The site on this DUF4442 domain-containing protein from Brevibacillus posed a problem of mixed chemistry. Nonpolar side chains on its helices and strands lay beside lysines and arginines, so a binder had to cover a greasy surface while accommodating the positive charges around it. Every structure here is a model, and every effect on binding should be read as a prediction made from those models.

Target sequence: MNPVQKFFVKQVPFAQTIGVTITQSSPGEACARLPFSPSNVNHVGTIHAGALFTLAESAAAASLLSTFSDLVPHILLLVTKSSVEYSAPAQGDIVAIASISKETEQLVRNTLKQPSDRIRFTVHTEIKQEGADEISALAQFEMYMKRNEADRQ

Starting minibinder: SSSSSSASDEFVDEADEAFDSDEFQEARREQLAELEELKSSEGASDEEIEELKMEIFAAQMRNVASYLALRRSQ

Backbone model:
Amino acid sequence: MNPVQKFFVKQVPFAQTIGVTITQSSPGEACARLPFSPSNVNHVGTIHAGALFTLAESAAAASLLSTFSDLVPHILLLVTKSSVEYSAPAQGDIVAIASISKETEQLVRNTLKQPSDRIRFTVHTEIKQEGADEISALAQFEMYMKRNEADRQ
Amino acid sequence: SSSSSSASDEFVDEADEAFDSDEFQEARREQLAELEELKSSEGASDEEIEELKMEIFAAQMRNVASYLALRRSQ
């Protein structure tokens, strides 16, 4: 496991509870997987919307940690708003793919040059049944990121 | 200015203040010193260094959350 995957195993007990794992994490992209479990279904037998949200959020967080690993010990990072547009039922094993474009990465890095600099930006995540072409849901996570203040002499 | 603030903006402002407080700056200085010591140690792997970065991040976010919970309970 890479450091981001280990972080999720060690530090995110709710993801462990529902069975979310980070399967791939690199600068600009992360993938998370939710294996089918009867404990994760809604009252009609498809995957619960809350489980899909957790899957998407985990992928988004992993993409951020991988893309900005050099900044990670120096930042405050918050989700200020989330939205999910559900467009197809999700059954079986589900995957989420979060992406951060090179343009967004560069904008963040150009904005956070000095202590106390801050930025808002969005991370996009696709949710689909593993192996399927059809998107089951699209998620957006509005982020607040701030670089720590410099120490005073 | 005369702009109204949302609950989200208030949450961000409070977290921002906690993150920059003297208490958190001191804890952060100690954590970053530990990170620098690990980076300079012979035999530390890149994975160990990256793991410590993430432990520092997690600890700082927990501290911010605890600070906010305490202030709101007063």
């Amino acid at each position: 496991m890479n450091p981001v995957q280990k972080f999720f195993v060690k530090q995110v007990p709710f993801a462990q509870t529902i069975g979310v794992t980070i399967t791939q994490s690199s600068p600009g992209e992360a993938c998370a997987r939710l294996p089918f479990s009867p404990s994760n279904v809604n009252h009609v037998g498809t995957i619960h919307a809350g489980a899909l949200f957790t899957l998407a959020e985990s992928a988004a967080a992993a993409s951020l940690l991988s893309t900005f690993s050099d900044l990670v010990p120096h930042i405050l990072l918050l989700v200020t708003k989330s939205s999910v547009e559900y467009s197809a039922p999700a059954q079986g094993d589900i995957v989420a793919i979060a992406s951060i474009s090179k343009e967004t990465e560069q904008l963040v890095r150009n904005t956070l040059k000095q202590p106390s600099d801050r930025i808002r930006f969005t991370v996009h995540t696709e949710i689909k049944q593993e192996g399927a072409d059809e998107i089951s849901a699209l998620a957006q996570f509005e982020m607040y990121m701030k670089r720590n203040e410099a120490d005073r002499q | 200015s005369s702009s109204s603030s949302s609950a989200s903006d208030e949450f961000v402002d409070e977290a921002d203040e906690a993150f920059d407080s003297d208490e958190f700056q001191e804890a952060r200085r100690e954590q970053l010193a530990e990170l620098e010591e690990l980076k300079s140690s012979e035999g530390a792997s890149d994975e160990e260094i990256e793991e410590l970065k993430m432990e520092i991040f997690a600890a700082q976010m927990r501290n911010v959350a605890s600070y906010l919970a305490l202030r709101r309970s007063q």

The 74-residue binder began as the running best. Its first helix lay against the target's strands, its second met the loops around target His74 and Asn148, and its third reached from target Pro3 to Leu77. Swaps always refer to the binder, and each variant was built on, and compared with, the running best.

## Variant 1

V12S+L35F+A58S sent computed binding sharply down. Binder Val12, Leu35 and Ala58 had rested on target Tyr144, Pro73 and Gln11, respectively. Serine would offer the tyrosine ring less nonpolar surface than valine, but the complex could not be modelled reliably enough to show what happened.

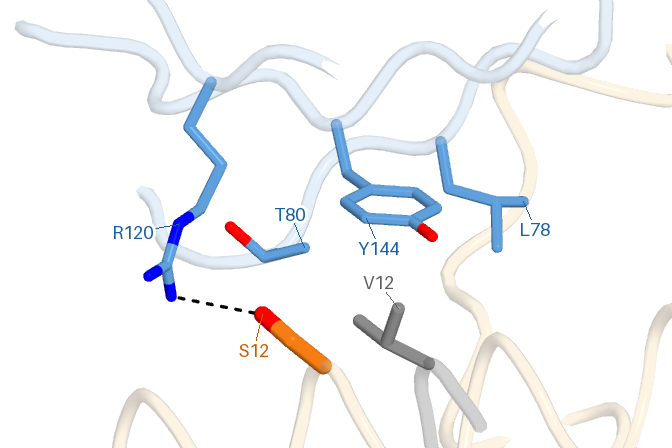
V12S near target Leu78, Arg120 and Tyr144, with the old side chain gray, the new one orange and target residues blue. The close-ups each come from a single predicted structure, whose polar contacts are dashed; some don't hold up in repeat predictions, and the text doesn't count them.

## Variant 2

With S6D+R28Y+E50F+E55D, computed binding went up, and all four swaps entered the running best. In the second helix, Tyr28 kept arginine's contact with target Asn148, added Ala150 and hydrogen-bonded to His74. In the third, Phe50 covered target Val4 and Ser69 as well as Pro3, a largely nonpolar patch that plausibly suited a ring better than a carboxylate. Binder Asp55 formed a salt bridge with target Lys10, which glutamate had only grazed, while binder Asp6 made no lasting contact. The gain could not be assigned to one swap.

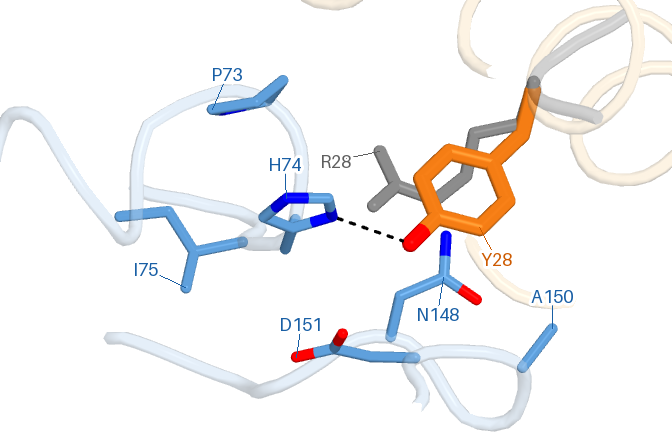
R28Y among target His74, Asn148 and Ala150.

## Variant 3

Computed binding went down steeply with F19L+D20Q+E47Y, which was discarded. Binder Phe19 had spanned target Ile75, Leu76 and Lys146 through Asn148, whereas leucine reached only Leu76 and Asn148. Neutral Gln20 gave up the salt bridge to target Lys146. These first-helix losses apparently outweighed the new contacts of binder Tyr47 at the target's N-terminus.

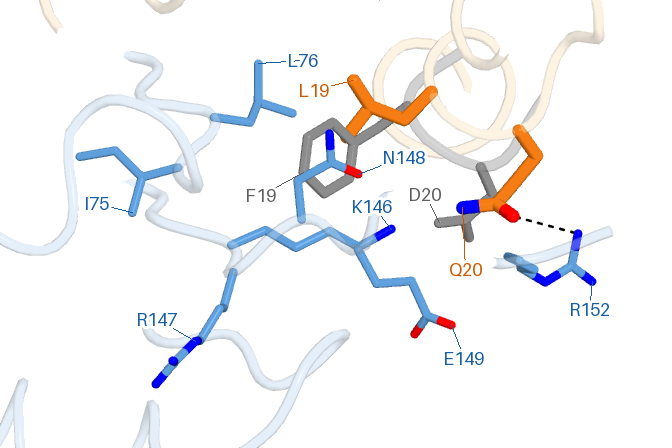
F19L and D20Q beside target Ile75, Leu76, Lys146 and Asn148.

## Variant 4

S1Q+L32V+K53P also produced a large drop in computed binding. Binder position 1 stayed clear of the target, and Val32 and Pro53 still met target His74 and Pro73, respectively. Proline lacks the backbone NH that a helix needs and may have distorted the third helix, where binder Phe50 lost target Val4.

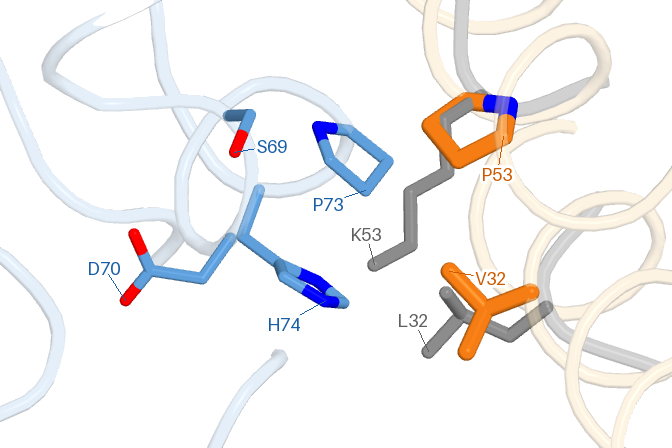
K53P and L32V near target Pro73 and His74.

## Variant 5

Computed binding went far down for Q25V+E47F+K53L+D55E. Restoring glutamate at binder position 55 removed the salt bridge to target Lys10, and Val25 exchanged a hydrogen bond to target Asn148 for contact with Ala150. Binder Phe47 added target Lys6, and binder Leu53 stayed on target Pro73, but this packing seemingly could not replace the polar pairings.

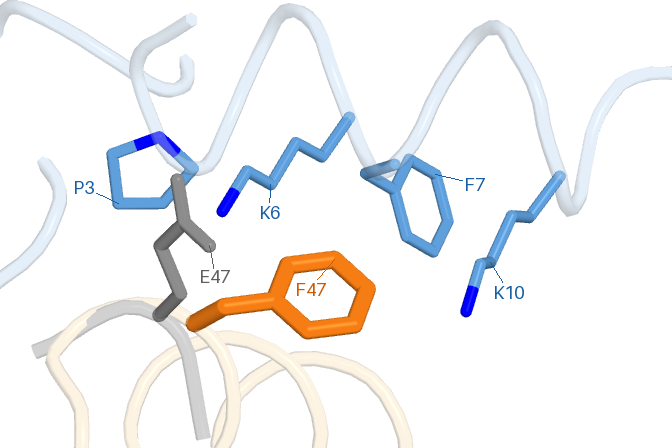
E47F near target Pro3 and Lys6, with the old binder superimposed on the new pose.

## Variant 6

D9Q+L32A+M54V brought computed binding down. Binder Gln9 held target Arg120 by a hydrogen bond in place of a salt bridge, and Ala32 no longer reached target His74. Binder Met54 had touched target Phe7, Leu65 and Val72, but valine kept only Phe7, suggesting that it was too short for this hydrophobic patch.

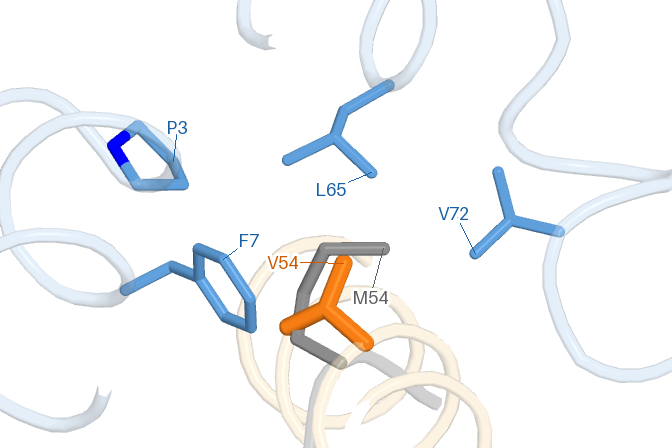
M54V facing target Phe7, Leu65 and Val72.

## Variant 7

Under Q25S+Y28F+I56Q, computed binding fell markedly. Binder Phe28 packed broadly on the target's loops but lacked the hydroxyl for bonding to target His74, and Ser25 lost the hydrogen bond to target Asn148. Binder position 56 only brushed target Pro73 in either form. The pattern suggested that these loops needed polar partners as well as cover.

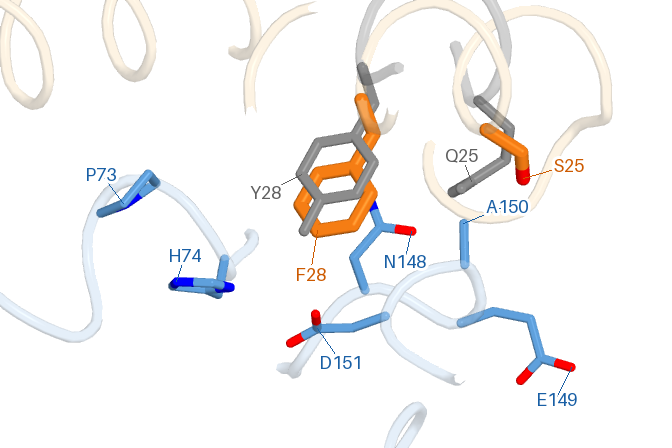
Y28F and Q25S near target His74, Asn148 and Ala150.

## Variant 8

Computed binding went down with F19S+Y28F+F50M+F57I. Binder Ser19 replaced broad ring packing with a hydrogen bond to target Lys146, and Phe28 again lacked the bond to target His74. Binder Met50 lost target Val4, while binder Ile57 gave up target Leu65 and Leu77 and gained Ile75. The contacts did not explain why such extensive changes cost less than the preceding variant.

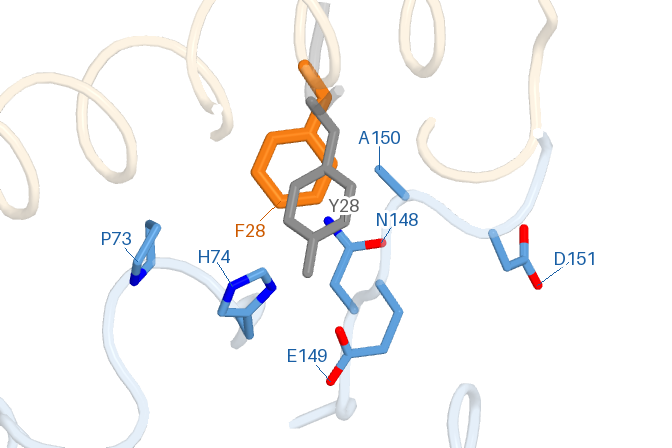
Y28F beside target His74, Asn148, Glu149 and Ala150.

## Variant 9

A15L+D20Y+Q60E drove computed binding down by a wide margin. Binder Tyr20 traded the salt bridge with target Lys146 for a hydrogen bond to Ser116. Binder Glu60, unable to donate a hydrogen bond as glutamine had, left the backbone of target Pro73 for Asn148. Binder Leu15 stayed on target Leu78, but its bulk may have displaced the first helix, since binder Phe19 lost target Ile75 and Leu76.

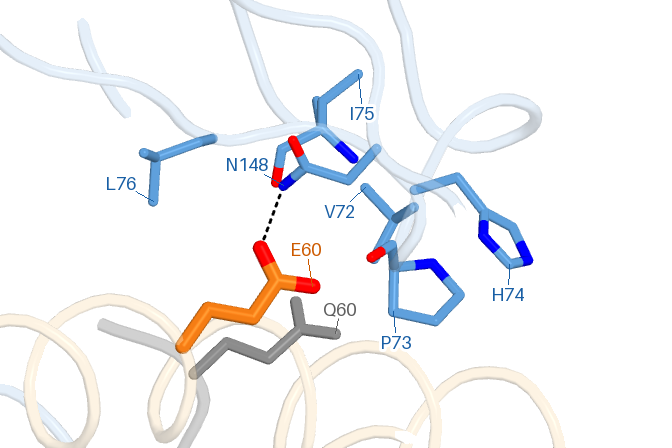
Q60E near target Pro73 and Asn148.

## Variant 10

A large fall in computed binding followed E47T+F57L+A58L. Binder Phe57 had bridged target Leu65, Val72 and Leu77, and leucine retained only Val72. Binder Leu58 gained target Phe7, while binder Thr47 scarcely met target Pro3. The salt bridges to target Lys6 and Lys10 also disappeared, consistent with a shifted third helix.

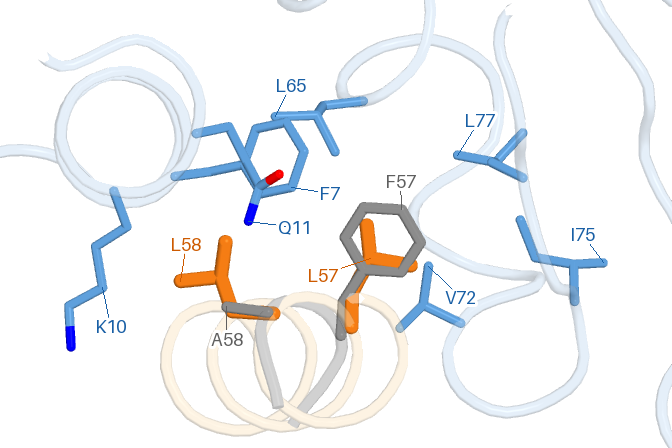
F57L and A58L near target Phe7, Gln11, Leu65, Val72 and Leu77.

## Variant 11

For S5L+A15F+M54L, computed binding went down sharply. Binder Leu5 made no persistent contact, and Phe15 touched target Leu78 just as alanine had. Binder Leu54 lost target Val72 but added Pro3 and Val4. The contacts offered no clear cause, although a ring may have been too bulky where a methyl group had sufficed.

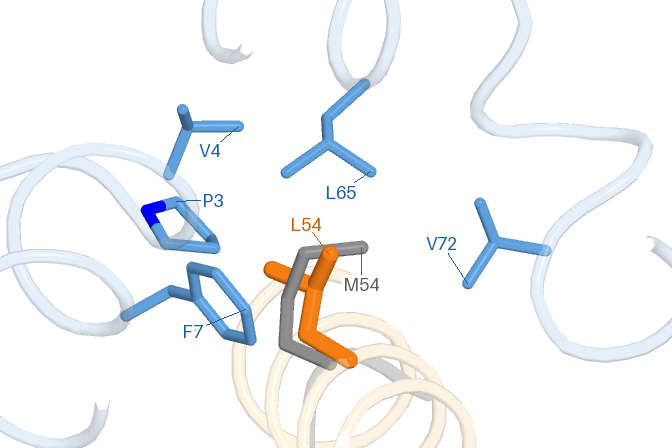
M54L among target Pro3, Val4, Phe7, Leu65 and Val72.

## Variant 12

F19K+Y28H+D55L+M61I took computed binding far down. No dependable model of the complex emerged, so the new contacts were unknown. Binder Lys19 put a positive charge where a ring had met target Lys146 and Arg147, and Leu55 could not pair with target Lys10. The swaps at binder positions 28 and 61 also altered the partners of target His74 and Leu76.

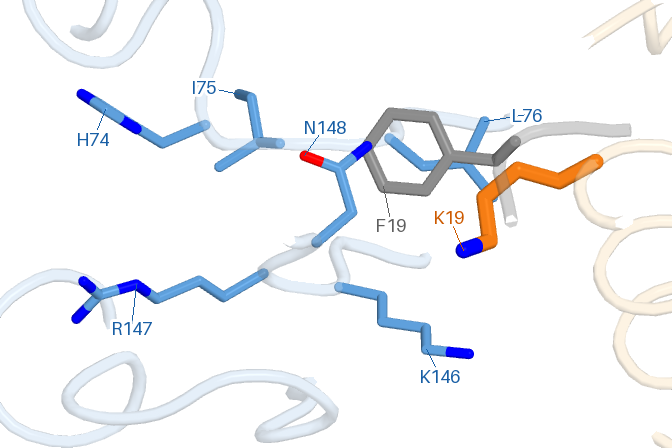
F19K near target Ile75, Leu76, Lys146 and Arg147.

## Variant 13

Computed binding declined with F24Q+Q25N+E51Y. Binder Tyr51 packed on target Phe7 and bonded to its backbone, at the expense of the salt bridge to Lys6. The shorter binder Asn25 touched target Ala150 instead of bonding to Asn148, and binder position 24 remained peripheral. The lost polar pairings were a plausible cause.

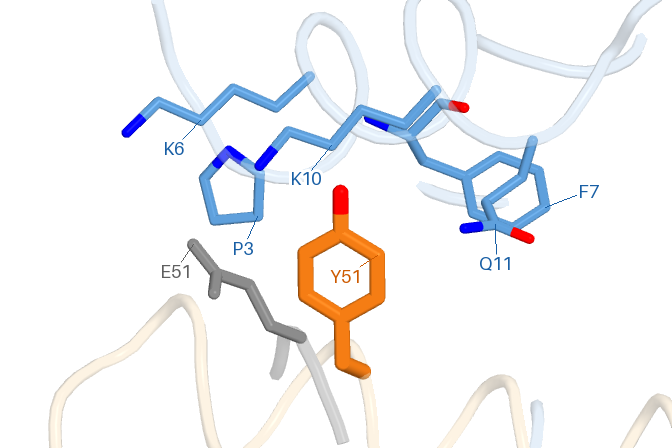
E51Y beside target Pro3, Lys6 and Phe7.

## Variant 14

S2N+E47D+M54L sent computed binding up and became the running best. Binder Asn2 stayed off the interface, and Asp47 kept glutamate's contact with target Pro3. Branched Leu54 gave up target Val72 but covered Pro3, Val4, Phe7 and Leu65, and binder Ala58 now met target Phe7. This broader packing was a likely contributor, though not an isolated one. Because M54L had made the same contacts in variant 11, that earlier fall probably arose from S5L or A15F.

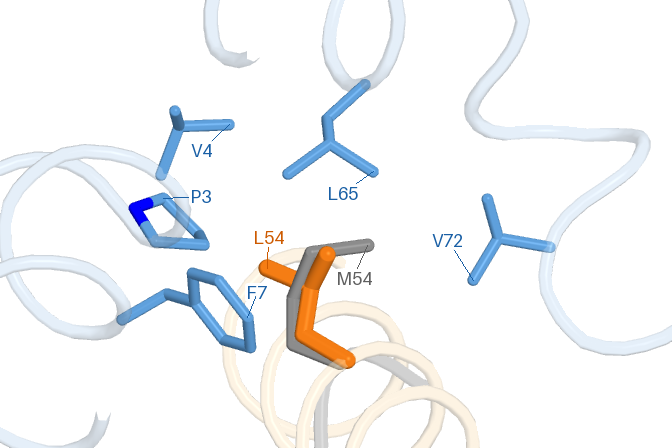
M54L against target Pro3, Val4, Phe7 and Leu65.

## Variant 15

With D20E+F24Y+L54F+R62K, computed binding went down steeply. Binder Glu20 kept the salt bridge to target Lys146, Phe54 added target Val72 to leucine's contacts, and binder positions 24 and 62 contributed little before or after. The larger side chains may have altered the fit, as binder Ala15 lost target Leu78, but the contacts left the size of the drop unexplained.

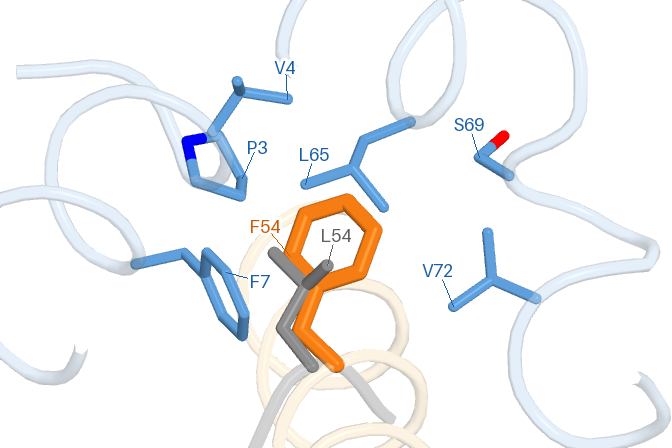
L54F among target Pro3, Val4, Phe7, Leu65 and Val72.

## Variant 16

D20A+F50W+E51L lowered computed binding. Binder Trp50 extended phenylalanine's reach to target Leu65 and Val72. However, binder Ala20 and Leu51 removed the salt bridges to target Lys146 and Lys6, respectively, which may have masked any benefit from the larger ring.

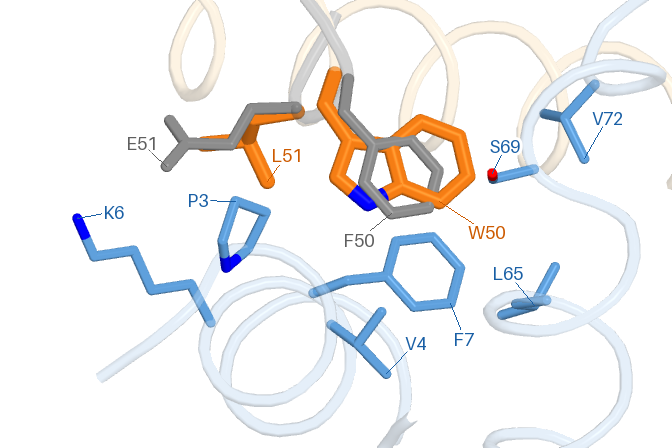
F50W and E51L near target Pro3, Val4, Lys6, Leu65 and Val72.

## Variant 17

Computed binding went far down with S8P+E51D+F57V. Binder Asp51 preserved the salt bridge to target Lys6, making the other swaps likelier causes. Binder Val57 touched only target Val72, leaving Leu65 and Leu77, and binder Met61 lost target Leu76. Binder Pro8, at the fringe of the site, may also have disturbed the first helix.

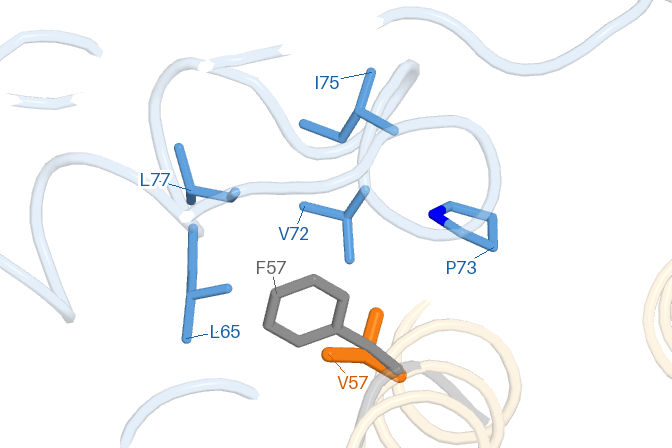
F57V facing target Leu65, Val72 and Leu77.

## Variant 18

A15V+L32M+E51Q moved computed binding down. Binder Val15 added target Leu76, and binder Met32 settled on target Pro73 and His74. Binder Gln51, similar in size to glutamate but uncharged, lost the salt bridge to target Lys6. That loss, or crowding at binder position 15, could have offset the added packing.

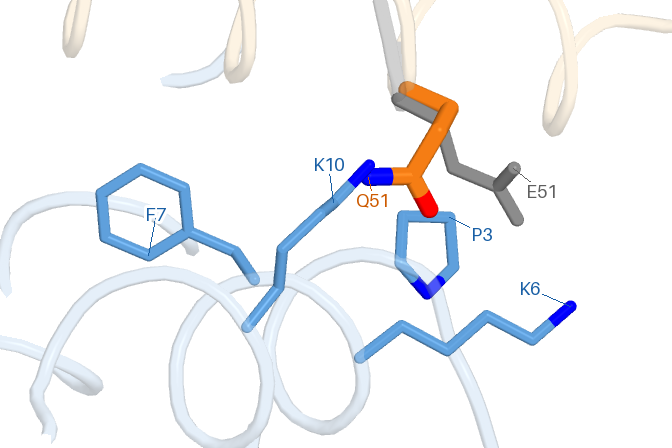
E51Q near target Pro3, Lys6 and Phe7.

## The final design

Variant 14 was the overall best, carrying S2N+S6D+R28Y+E47D+E50F+M54L+E55D. Its computed binding was far above that of the starting design, and its interface was modelled with confidence.

Final sequence: SNSSSDASDEFVDEADEAFDSDEFQEAYREQLAELEELKSSEGASDDEIFELKLDIFAAQMRNVASYLALRRSQ

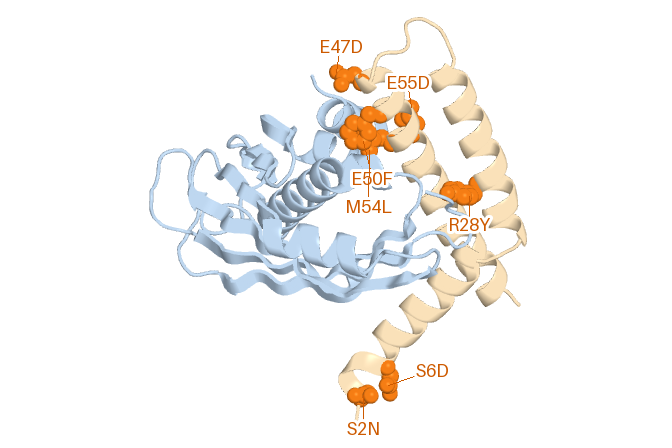
The final complex, with the target pale blue, the binder pale orange and side chains that differ from the start as orange spheres.

Since no swap was tested alone, the preferences of this target were inferred from combinations. The predictions favored phenylalanine at binder position 19, across target Ile75, Leu76 and Lys146 through Asn148, and at binder position 57, across target Leu65, Val72 and Leu77. Binder Phe50 and Leu54 suited the patch around target Pro3, Val4 and Phe7, while binder Phe11, Val12, Ala15 and Met61 covered the target's strands.

Around this core, the predictions favored acids: binder Asp9 for target Arg120, Asp16 for target Arg118 and Lys146, Asp20 for target Lys146, Glu51 for target Lys6 and Asp55 for target Lys10. At the loops they favored hydrogen-bond donors, with binder Gln25, Tyr28 and Gln60 meeting target Asn148, His74 and the Pro73 backbone, respectively.

The predictions argued against shrinking the rings at binder positions 19 and 57, enlarging binder Ala15, placing proline in a helix, or giving up a salt bridge or hydrogen bond for extra packing.